Target sequence: MASPVVRLTLFKIPDPQDIDYLVAKFSTIQTDAVKVPAKPYIFAASTSKLHEEPRNQGYTVVARIIFHSMADMEYYDKECPAHAAIKEAGKGKATEPPLIVSMDANPAEAKRMMAMLKETYGDDGEGGKV

Starting nanobody (VHH) sequence: QVQLQESGGGLVQAGGSLRLSCAASAANVTFLIMGWYRQAPGKERAAAAAASRKGYTVAADSVKGRFTISRDNAKNTVYLQMNSLKPEDTAVYYCAATVLRDLYRLYWGQGTQVTVSS

Folding the sequences together gives this model.
Amino acid sequence: MASPVVRLTLFKIPDPQDIDYLVAKFSTIQTDAVKVPAKPYIFAASTSKLHEEPRNQGYTVVARIIFHSMADMEYYDKECPAHAAIKEAGKGKATEPPLIVSMDANPAEAKRMMAMLKETYGDDGEGGKV
Amino acid sequence: QVQLQESGGGLVQAGGSLRLSCAASAANVTFLIMGWYRQAPGKERAAAAAASRKGYTVAADSVKGRFTISRDNAKNTVYLQMNSLKPEDTAVYYCAATVLRDLYRLYWGQGTQVTVSS
């Protein structure tokens, strides 16, 4: 059974204009992301400029993305053309590679997300009809 | 009401080409992912290619390099250019789409037959 995964990617981008640019590039990732089969695989995505905080260790942007599964996160990382375009747009703007962490979605989120997947793909004369 | 209408199917000799079209219509609907599935005789429907509204594209390994998907957002139309066709590409080809207001619902066309003769 697939388990939803939350990924945080944190960037050390010092230039405010580059921060706004990358945030804008991420703003449509949920709907730009595409894979075979032709189904969306990102439950939710948000990307934000970080508030100033002495303990931020220089991080200035966070992208938070929720995937249907670990396999979908791997596809996002290695094969997704929308993500590849974001990597290219951000090239040279961060002072070092991003910090990437991931975790299971919390139980309430996971339950809701799995029900939504089942409704869309495992059932329903209405969800699959034209 | 979302409606998808495929066209461009037919009979073609192996090595030949066909271009499929799918026009999508609905009032006040934004189509996000549009793509093509195919179902060969006796087999399950399988995804062939897809395009996001922004134009990012993917294709199944079995058709990479031979099939090219493109779309015209102003016309809500997606195209499948199929080159170097093989008898195993014989199938009913279905257009499929997702929409902004419900990302997890697929809408389907009625299908168009493609037959590739030896």

The target is a stress-response A/B barrel domain-containing protein from Pleosporomycetidae. The site includes its loop from Ala33 to Pro40, nearby Phe43 and His68, and helical stretches around Asp32, Pro81 and Tyr121. Numbering is sequential along each chain, with no antibody scheme.

All structures and binding outcomes here are computed, not measured. Each candidate is made from the parent, the best design so far. The starting nanobody has no reliably predicted position on the target, so its contacts are unknown.

## Candidate 1

Q: What happens with Tyr56→Ala in the binder's second binding loop, CDR2?

A: The substitution is predicted to weaken binding and is dropped. Losing the aromatic ring may remove useful packing surface, but neither design is placed well enough to show this.

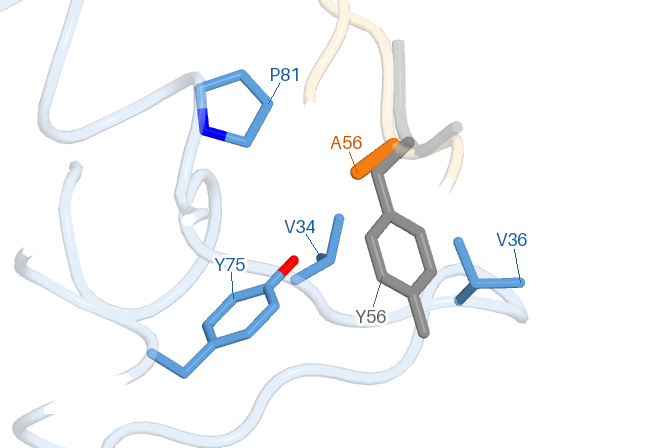
Tyr56→Ala, with the parent laid onto the new pose, shows the old side chain in gray, the new in orange, and target Val34, Val36, Tyr75 and Pro81 in blue. Dashes in these pictures mark polar contacts in a single prediction; a bond that most other predictions lack is treated as absent in the text.

## Candidate 2

Q: How does Thr57→Ile, one step along CDR2, fare?

A: Predicted binding is about the same, so the parent stays. The pose remains uncertain, and a more hydrophobic side chain brings no apparent benefit.

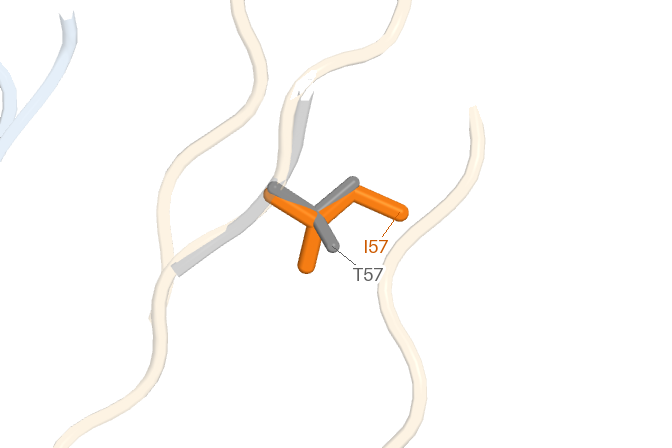
Thr57→Ile is shown with no target residue close enough to draw.

## Candidate 3

Q: What does Tyr56→Ser do, offering a hydroxyl on a short side chain?

A: It is predicted to weaken binding, and tyrosine stays. There is still no dependable pose, but alanine and serine together suggest that the ring matters.

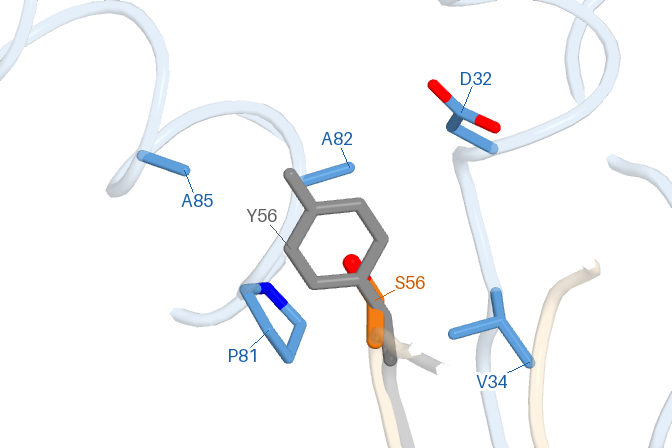
Tyr56→Ser appears with target Asp32, Val34, Pro81, Ala82 and Ala85.

## Candidate 4

Q: What follows from combining Ser52→Thr and Ala59→Pro in CDR2 with Leu103→Asn in CDR3?

A: The trio is predicted to weaken binding and is set aside. It adds a methyl group, restricts the backbone and makes a hydrophobic position polar, but with the pose unresolved these effects cannot be separated.

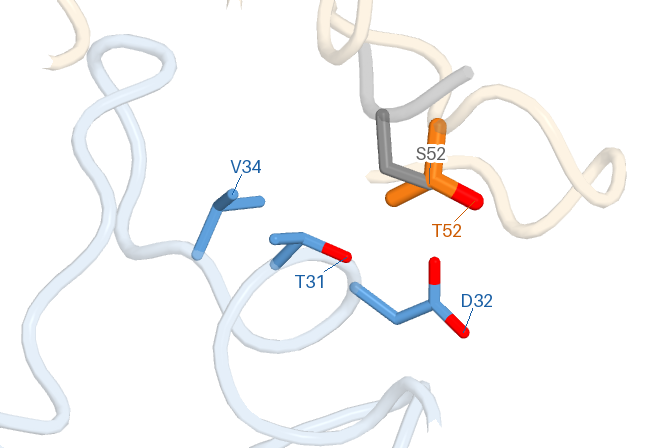
Ser52→Thr is drawn with target Thr31, Asp32 and Val34.

## Candidate 5

Q: What if Lys54→Glu reverses a charge in CDR2?

A: The reversal is predicted to weaken binding and is not kept. A negative charge may be unwelcome here, though no trustworthy contacts support that inference.

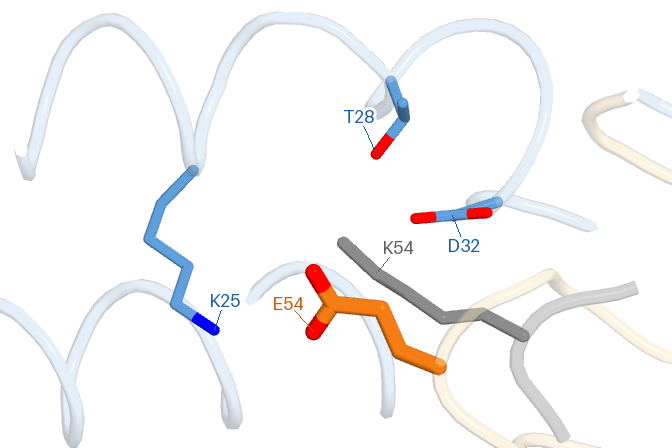
Lys54→Glu is shown with target Lys25, Thr28 and Asp32.

## Candidate 6

Q: How does the binder respond to an amide in CDR2, through Thr57→Asn?

A: Predicted binding hardly moves, and the parent stands. The pose is still unsettled, but this position seems to tolerate both polar and hydrophobic replacements.

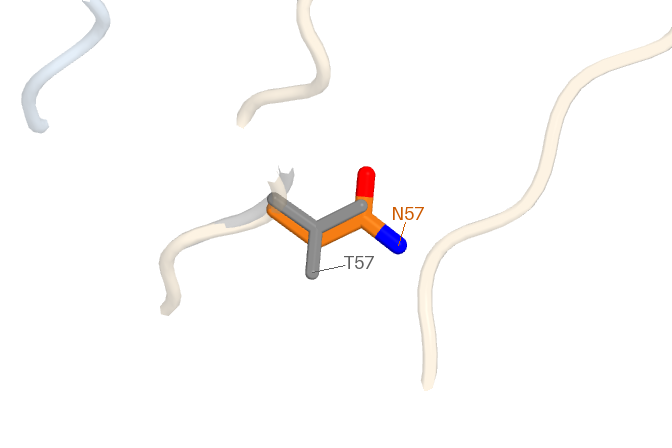
Thr57→Asn appears with no target residue near enough to include.

## Candidate 7

Q: What comes of Tyr107→Arg at the end of CDR3?

A: Binding is predicted to stay much the same, so tyrosine remains. No reliable pose emerges, although tolerance of so different a side chain suggests that this ring contributes little.

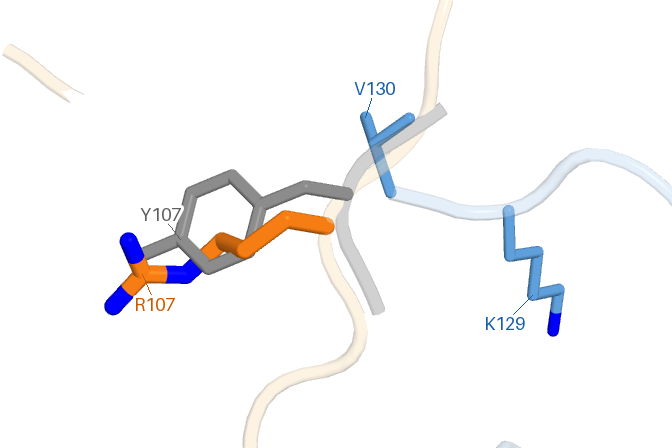
Tyr107→Arg is drawn with target Lys129 and Val130.

## Candidate 8

Q: What is the effect of removing a CDR3 charge with Arg105→Gln?

A: There is little predicted change, and the parent is retained. The charge seems dispensable at this stage, with the binder's placement still in doubt.

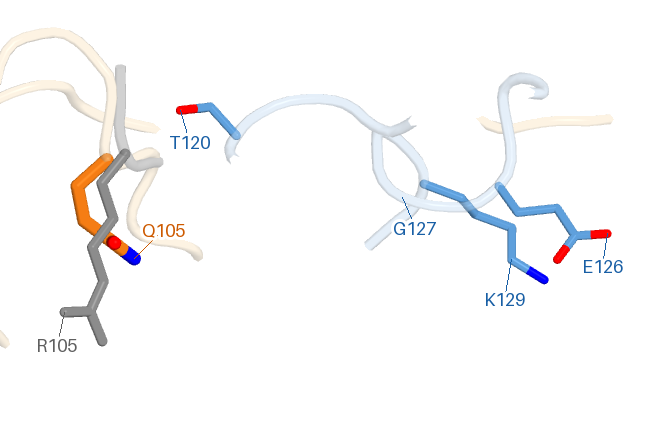
Arg105→Gln appears with target Thr120, Glu126, Gly127 and Lys129.

## Candidate 9

Q: How do Tyr56→Arg in CDR2 and Tyr104→Thr and Tyr107→Gln in CDR3 fare together?

A: They are predicted to weaken binding and are discarded. No dependable contacts explain this. It fits the earlier losses at binder position 56, but any of the substitutions could contribute.

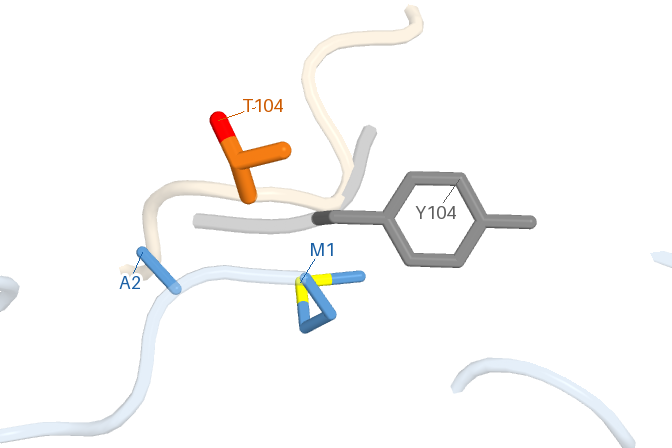
Tyr104→Thr is shown with target Met1 and Ala2, with the parent laid onto the new pose.

## Candidate 10

Q: What about Lys54→His in CDR2, with Tyr104→Glu and Leu106→Ile in CDR3?

A: This set is predicted to weaken binding, so the parent stays. Trading an aromatic ring for an acid could be costly, but the pose is uncertain and no substitution is isolated.

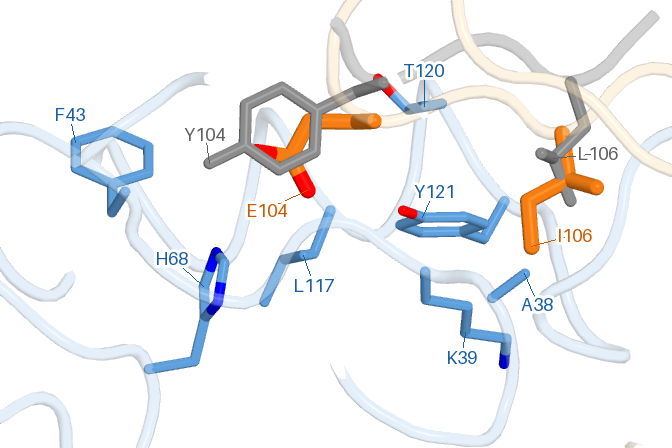
Tyr104→Glu and Leu106→Ile appear with target Ala38, Lys39, Phe43, His68, Leu117, Thr120 and Tyr121.

## Candidate 11

Q: What happens when Lys54→Gly removes a CDR2 side chain?

A: It is predicted to strengthen binding, and this candidate becomes the parent. The complex now has a credible pose, in which binder Gly54 just grazes target Asp32. So slight a contact hardly explains the gain. Glycine may relieve crowding or let the loop bend more easily, which neither glutamate nor histidine would do as well.

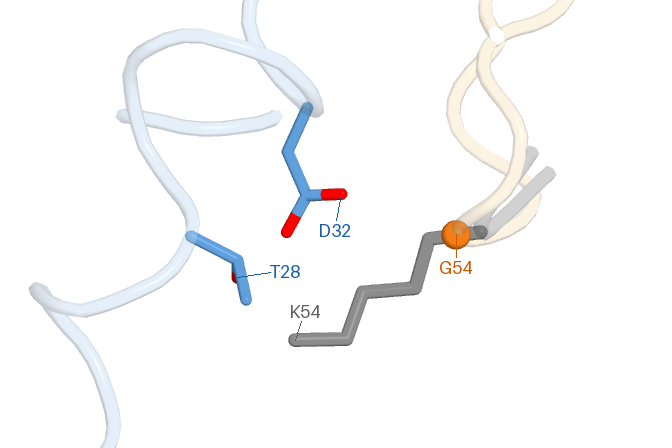
Lys54→Gly is drawn with target Thr28 and Asp32.

## Candidate 12

Q: Binder Leu106 lightly touches target Ala38. What does Leu106→Ile do on its own?

A: Predicted binding is essentially unchanged, and leucine stays. Ile106 rests against target Lys39, and binder Thr98 gains packing against target Pro40. New contacts evidently need not add up to a better interface.

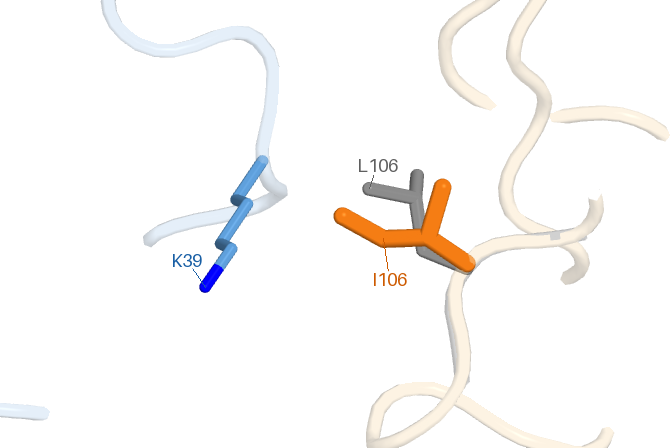
Leu106→Ile is shown with target Lys39, with the parent laid onto the new pose.

## Candidate 13

Q: Binder Ala59 brushes target Val36, Leu103 skims target Gln30 and Pro40, and Arg105 just reaches target Thr120 and Tyr121. What follows from Ala59→Lys, Leu103→Ile and Arg105→Glu?

A: Together they are predicted to weaken binding and are dropped. The faint contacts persist, and Ile103 also grazes target Ile42 and Tyr121. Binder Ile33 and Thr98 gain packing against target Val34 and Pro40, respectively. These contacts do not explain the loss, though the altered charges might.

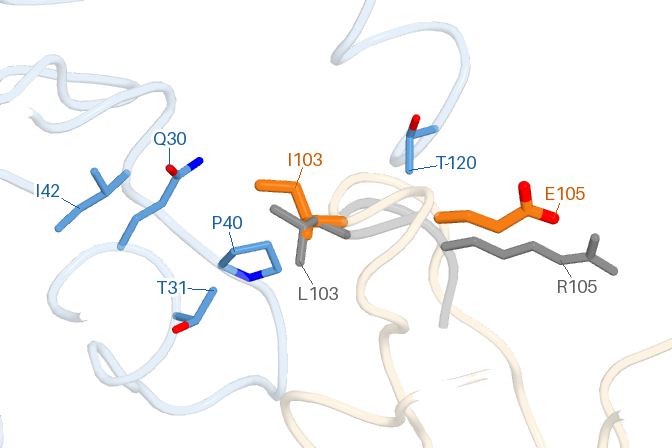
Leu103→Ile and Arg105→Glu appear with target Gln30, Thr31, Pro40, Ile42 and Thr120.

## Candidate 14

Q: Binder Met34 in CDR1 and Leu100 in CDR3 make no consistent target contact, while Leu106 brushes target Ala38. What comes of Met34→Ala, Leu100→Pro and Leu106→Gln?

A: The combination is predicted to strengthen binding greatly, and all three are carried forward. Gln106 hydrogen-bonds to the backbone of target Ala38. Binder Ala34 lightly touches that same alanine, and framework Tyr37 now packs against it. Pro100 makes no consistent contact, and binder Tyr104 loses its packing against target Phe43.

Glutamine can satisfy a polar backbone group as leucine cannot, while alanine may make room and proline may stiffen CDR3. The credit belongs to the set.

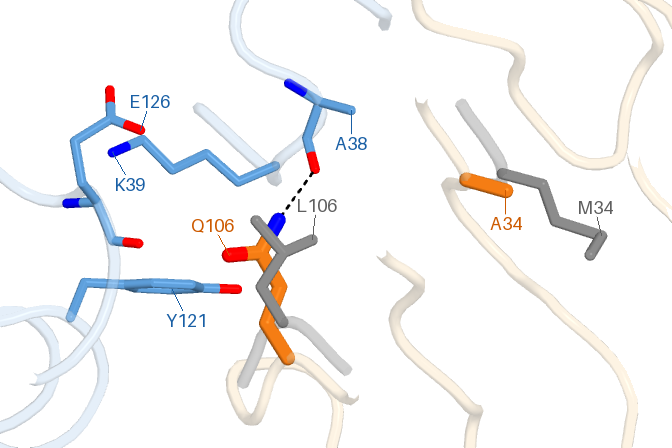
Leu106→Gln and Met34→Ala are drawn with target Ala38, Lys39, Tyr121 and Glu126.

## Candidate 15

Q: Binder Leu103 makes glancing contact with target Gln30, Thr31, Pro40 and Tyr121. How does Leu103→Arg fare?

A: Arginine is predicted to strengthen binding and joins the parent. It packs against target Pro40, with no salt bridge evident. Its long, flexible chain may lie against the proline ring better than branched leucine does, leaving the charged tip in water.

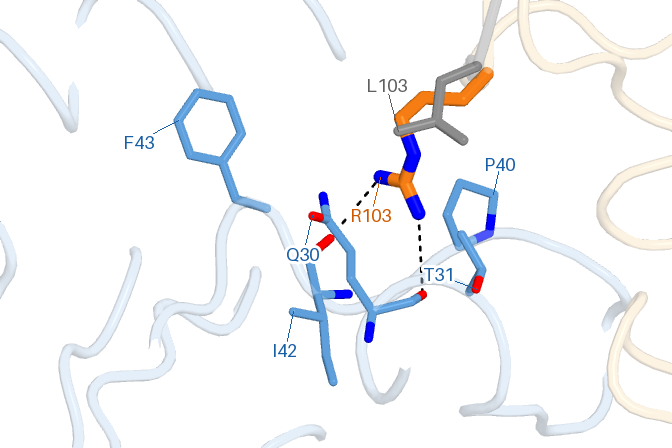
Leu103→Arg is shown with target Gln30, Thr31, Pro40, Ile42 and Phe43.

## Candidate 16

Q: In this parent, Arg103 lies against target Pro40. Binder Tyr104 nestles among target Pro40, Phe43, His68, Met116, Leu117, Thr120 and Tyr121, hydrogen-bonding to His68 and, through its own backbone, to Tyr121. Binder Gln106 bonds to the target's Ala38 backbone and packs against its Lys39 and Tyr121. What do Arg103→Thr, Tyr104→Ile and Gln106→Asn do?

A: They are predicted to weaken binding, and the parent stays. Thr103 has no lasting contact, Ile104 merely grazes target Thr120, and Asn106 keeps only the packing against target Tyr121. The shorter side chains probably fall short of their partners, though their separate costs are unknown.

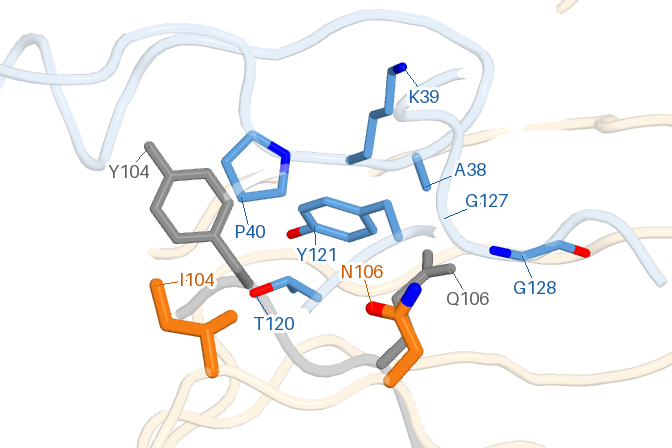
Tyr104→Ile and Gln106→Asn appear with target residues including Ala38, Lys39, Pro40, Thr120 and Tyr121.

## Candidate 17

Q: Binder Val58 in CDR2 packs against target Val34, Lys35 and Pro81. In CDR3, Thr98 brushes target Pro40, and Tyr104 occupies the pocket around target His68. What happens with Val58→Ile, Thr98→Leu and Tyr104→Trp?

A: These substitutions are predicted to weaken binding sharply and are discarded. The binder can no longer be placed reliably. All three add bulk, so crowding is plausible, and tryptophan also lacks tyrosine's hydroxyl. None can be blamed alone.

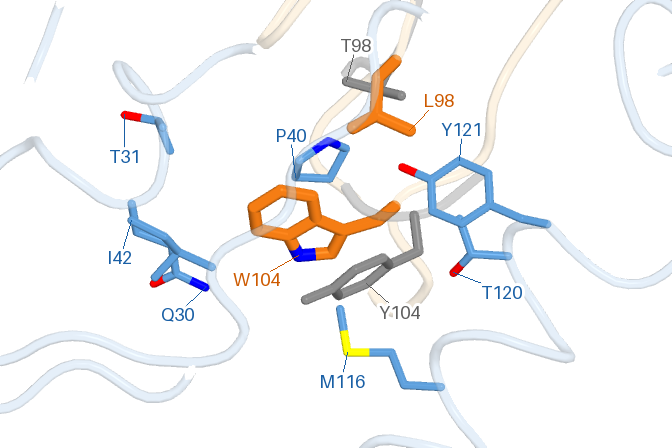
Tyr104→Trp and Thr98→Leu are drawn with target Gln30, Thr31, Pro40, Ile42, Met116, Thr120 and Tyr121.

## Candidate 18

Q: Binder Gln106 hydrogen-bonds to the target's Ala38 backbone and rests against its Lys39 and Tyr121. What is the effect of Gln106→Tyr?

A: Tyrosine is predicted to weaken binding, so glutamine stays. Tyr106 packs against target Ala38 and Lys39 and hydrogen-bonds to the backbone of both. Binder Val58 gains packing against target Val36, and binder Arg103 gains a hydrogen bond to the target's Phe43 backbone. The contacts do not readily explain the outcome, although position 106 no longer packs against target Tyr121, which may matter.

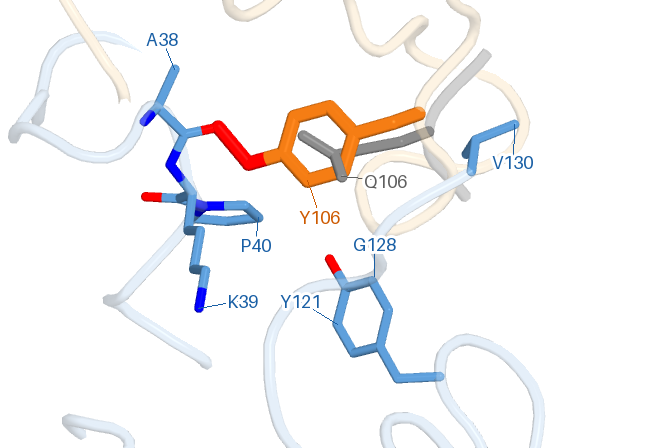
Gln106→Tyr is shown with target Ala38, Lys39, Pro40, Tyr121, Gly128 and Val130.

## What the predictions favor

The best design is candidate 15, which carries Met34→Ala, Lys54→Gly, Leu100→Pro, Leu103→Arg and Leu106→Gln. Together these are predicted to strengthen binding greatly over the start, with moderate confidence in the modelled interface.

Final sequence: QVQLQESGGGLVQAGGSLRLSCAASAANVTFLIAGWYRQAPGKERAAAAAASRGGYTVAADSVKGRFTISRDNAKNTVYLQMNSLKPEDTAVYYCAATVPRDRYRQYWGQGTQVTVSS

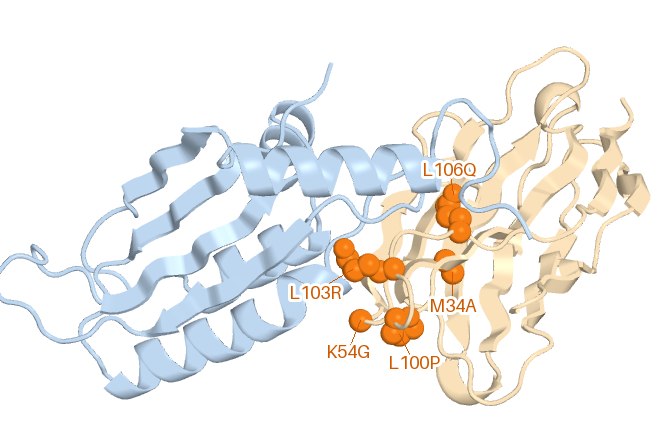
The whole final complex shows the target in pale blue, the binder in pale orange, and side chains that differ from the start as orange spheres.

The predictions favor a binder that surrounds the target's Val34 to Pro40 loop, packing against its side chains and hydrogen-bonding to its backbone. Binder Ile33, Ala47, Ala50 and Val58 supply nonpolar surface, while Tyr37 and Gln106 both bond to the backbone of target Ala38. The long side chain of binder Arg103 covers target Pro40.

Two binder tyrosines extend this grip. Tyr104 fills the pocket by target His68 and Tyr121, which seems to suit a ring with a hydrogen-bonding tip. Tyr56 lies against target Asp32, Pro81, Ala82 and Ala85. Nearby, the binder's small, polar Ser52 bonds to the backbone of target Asp32, and glycine is preferred at binder position 54. Binder Ala34 and Pro100 are supported only in combination with Gln106.

On the binder, the predictions argue against small side chains at 56, glutamate at 54 and tyrosine at 106. They also disfavor shortening 103, 104 and 106 together and, most strongly, enlarging 58, 98 and 104 together.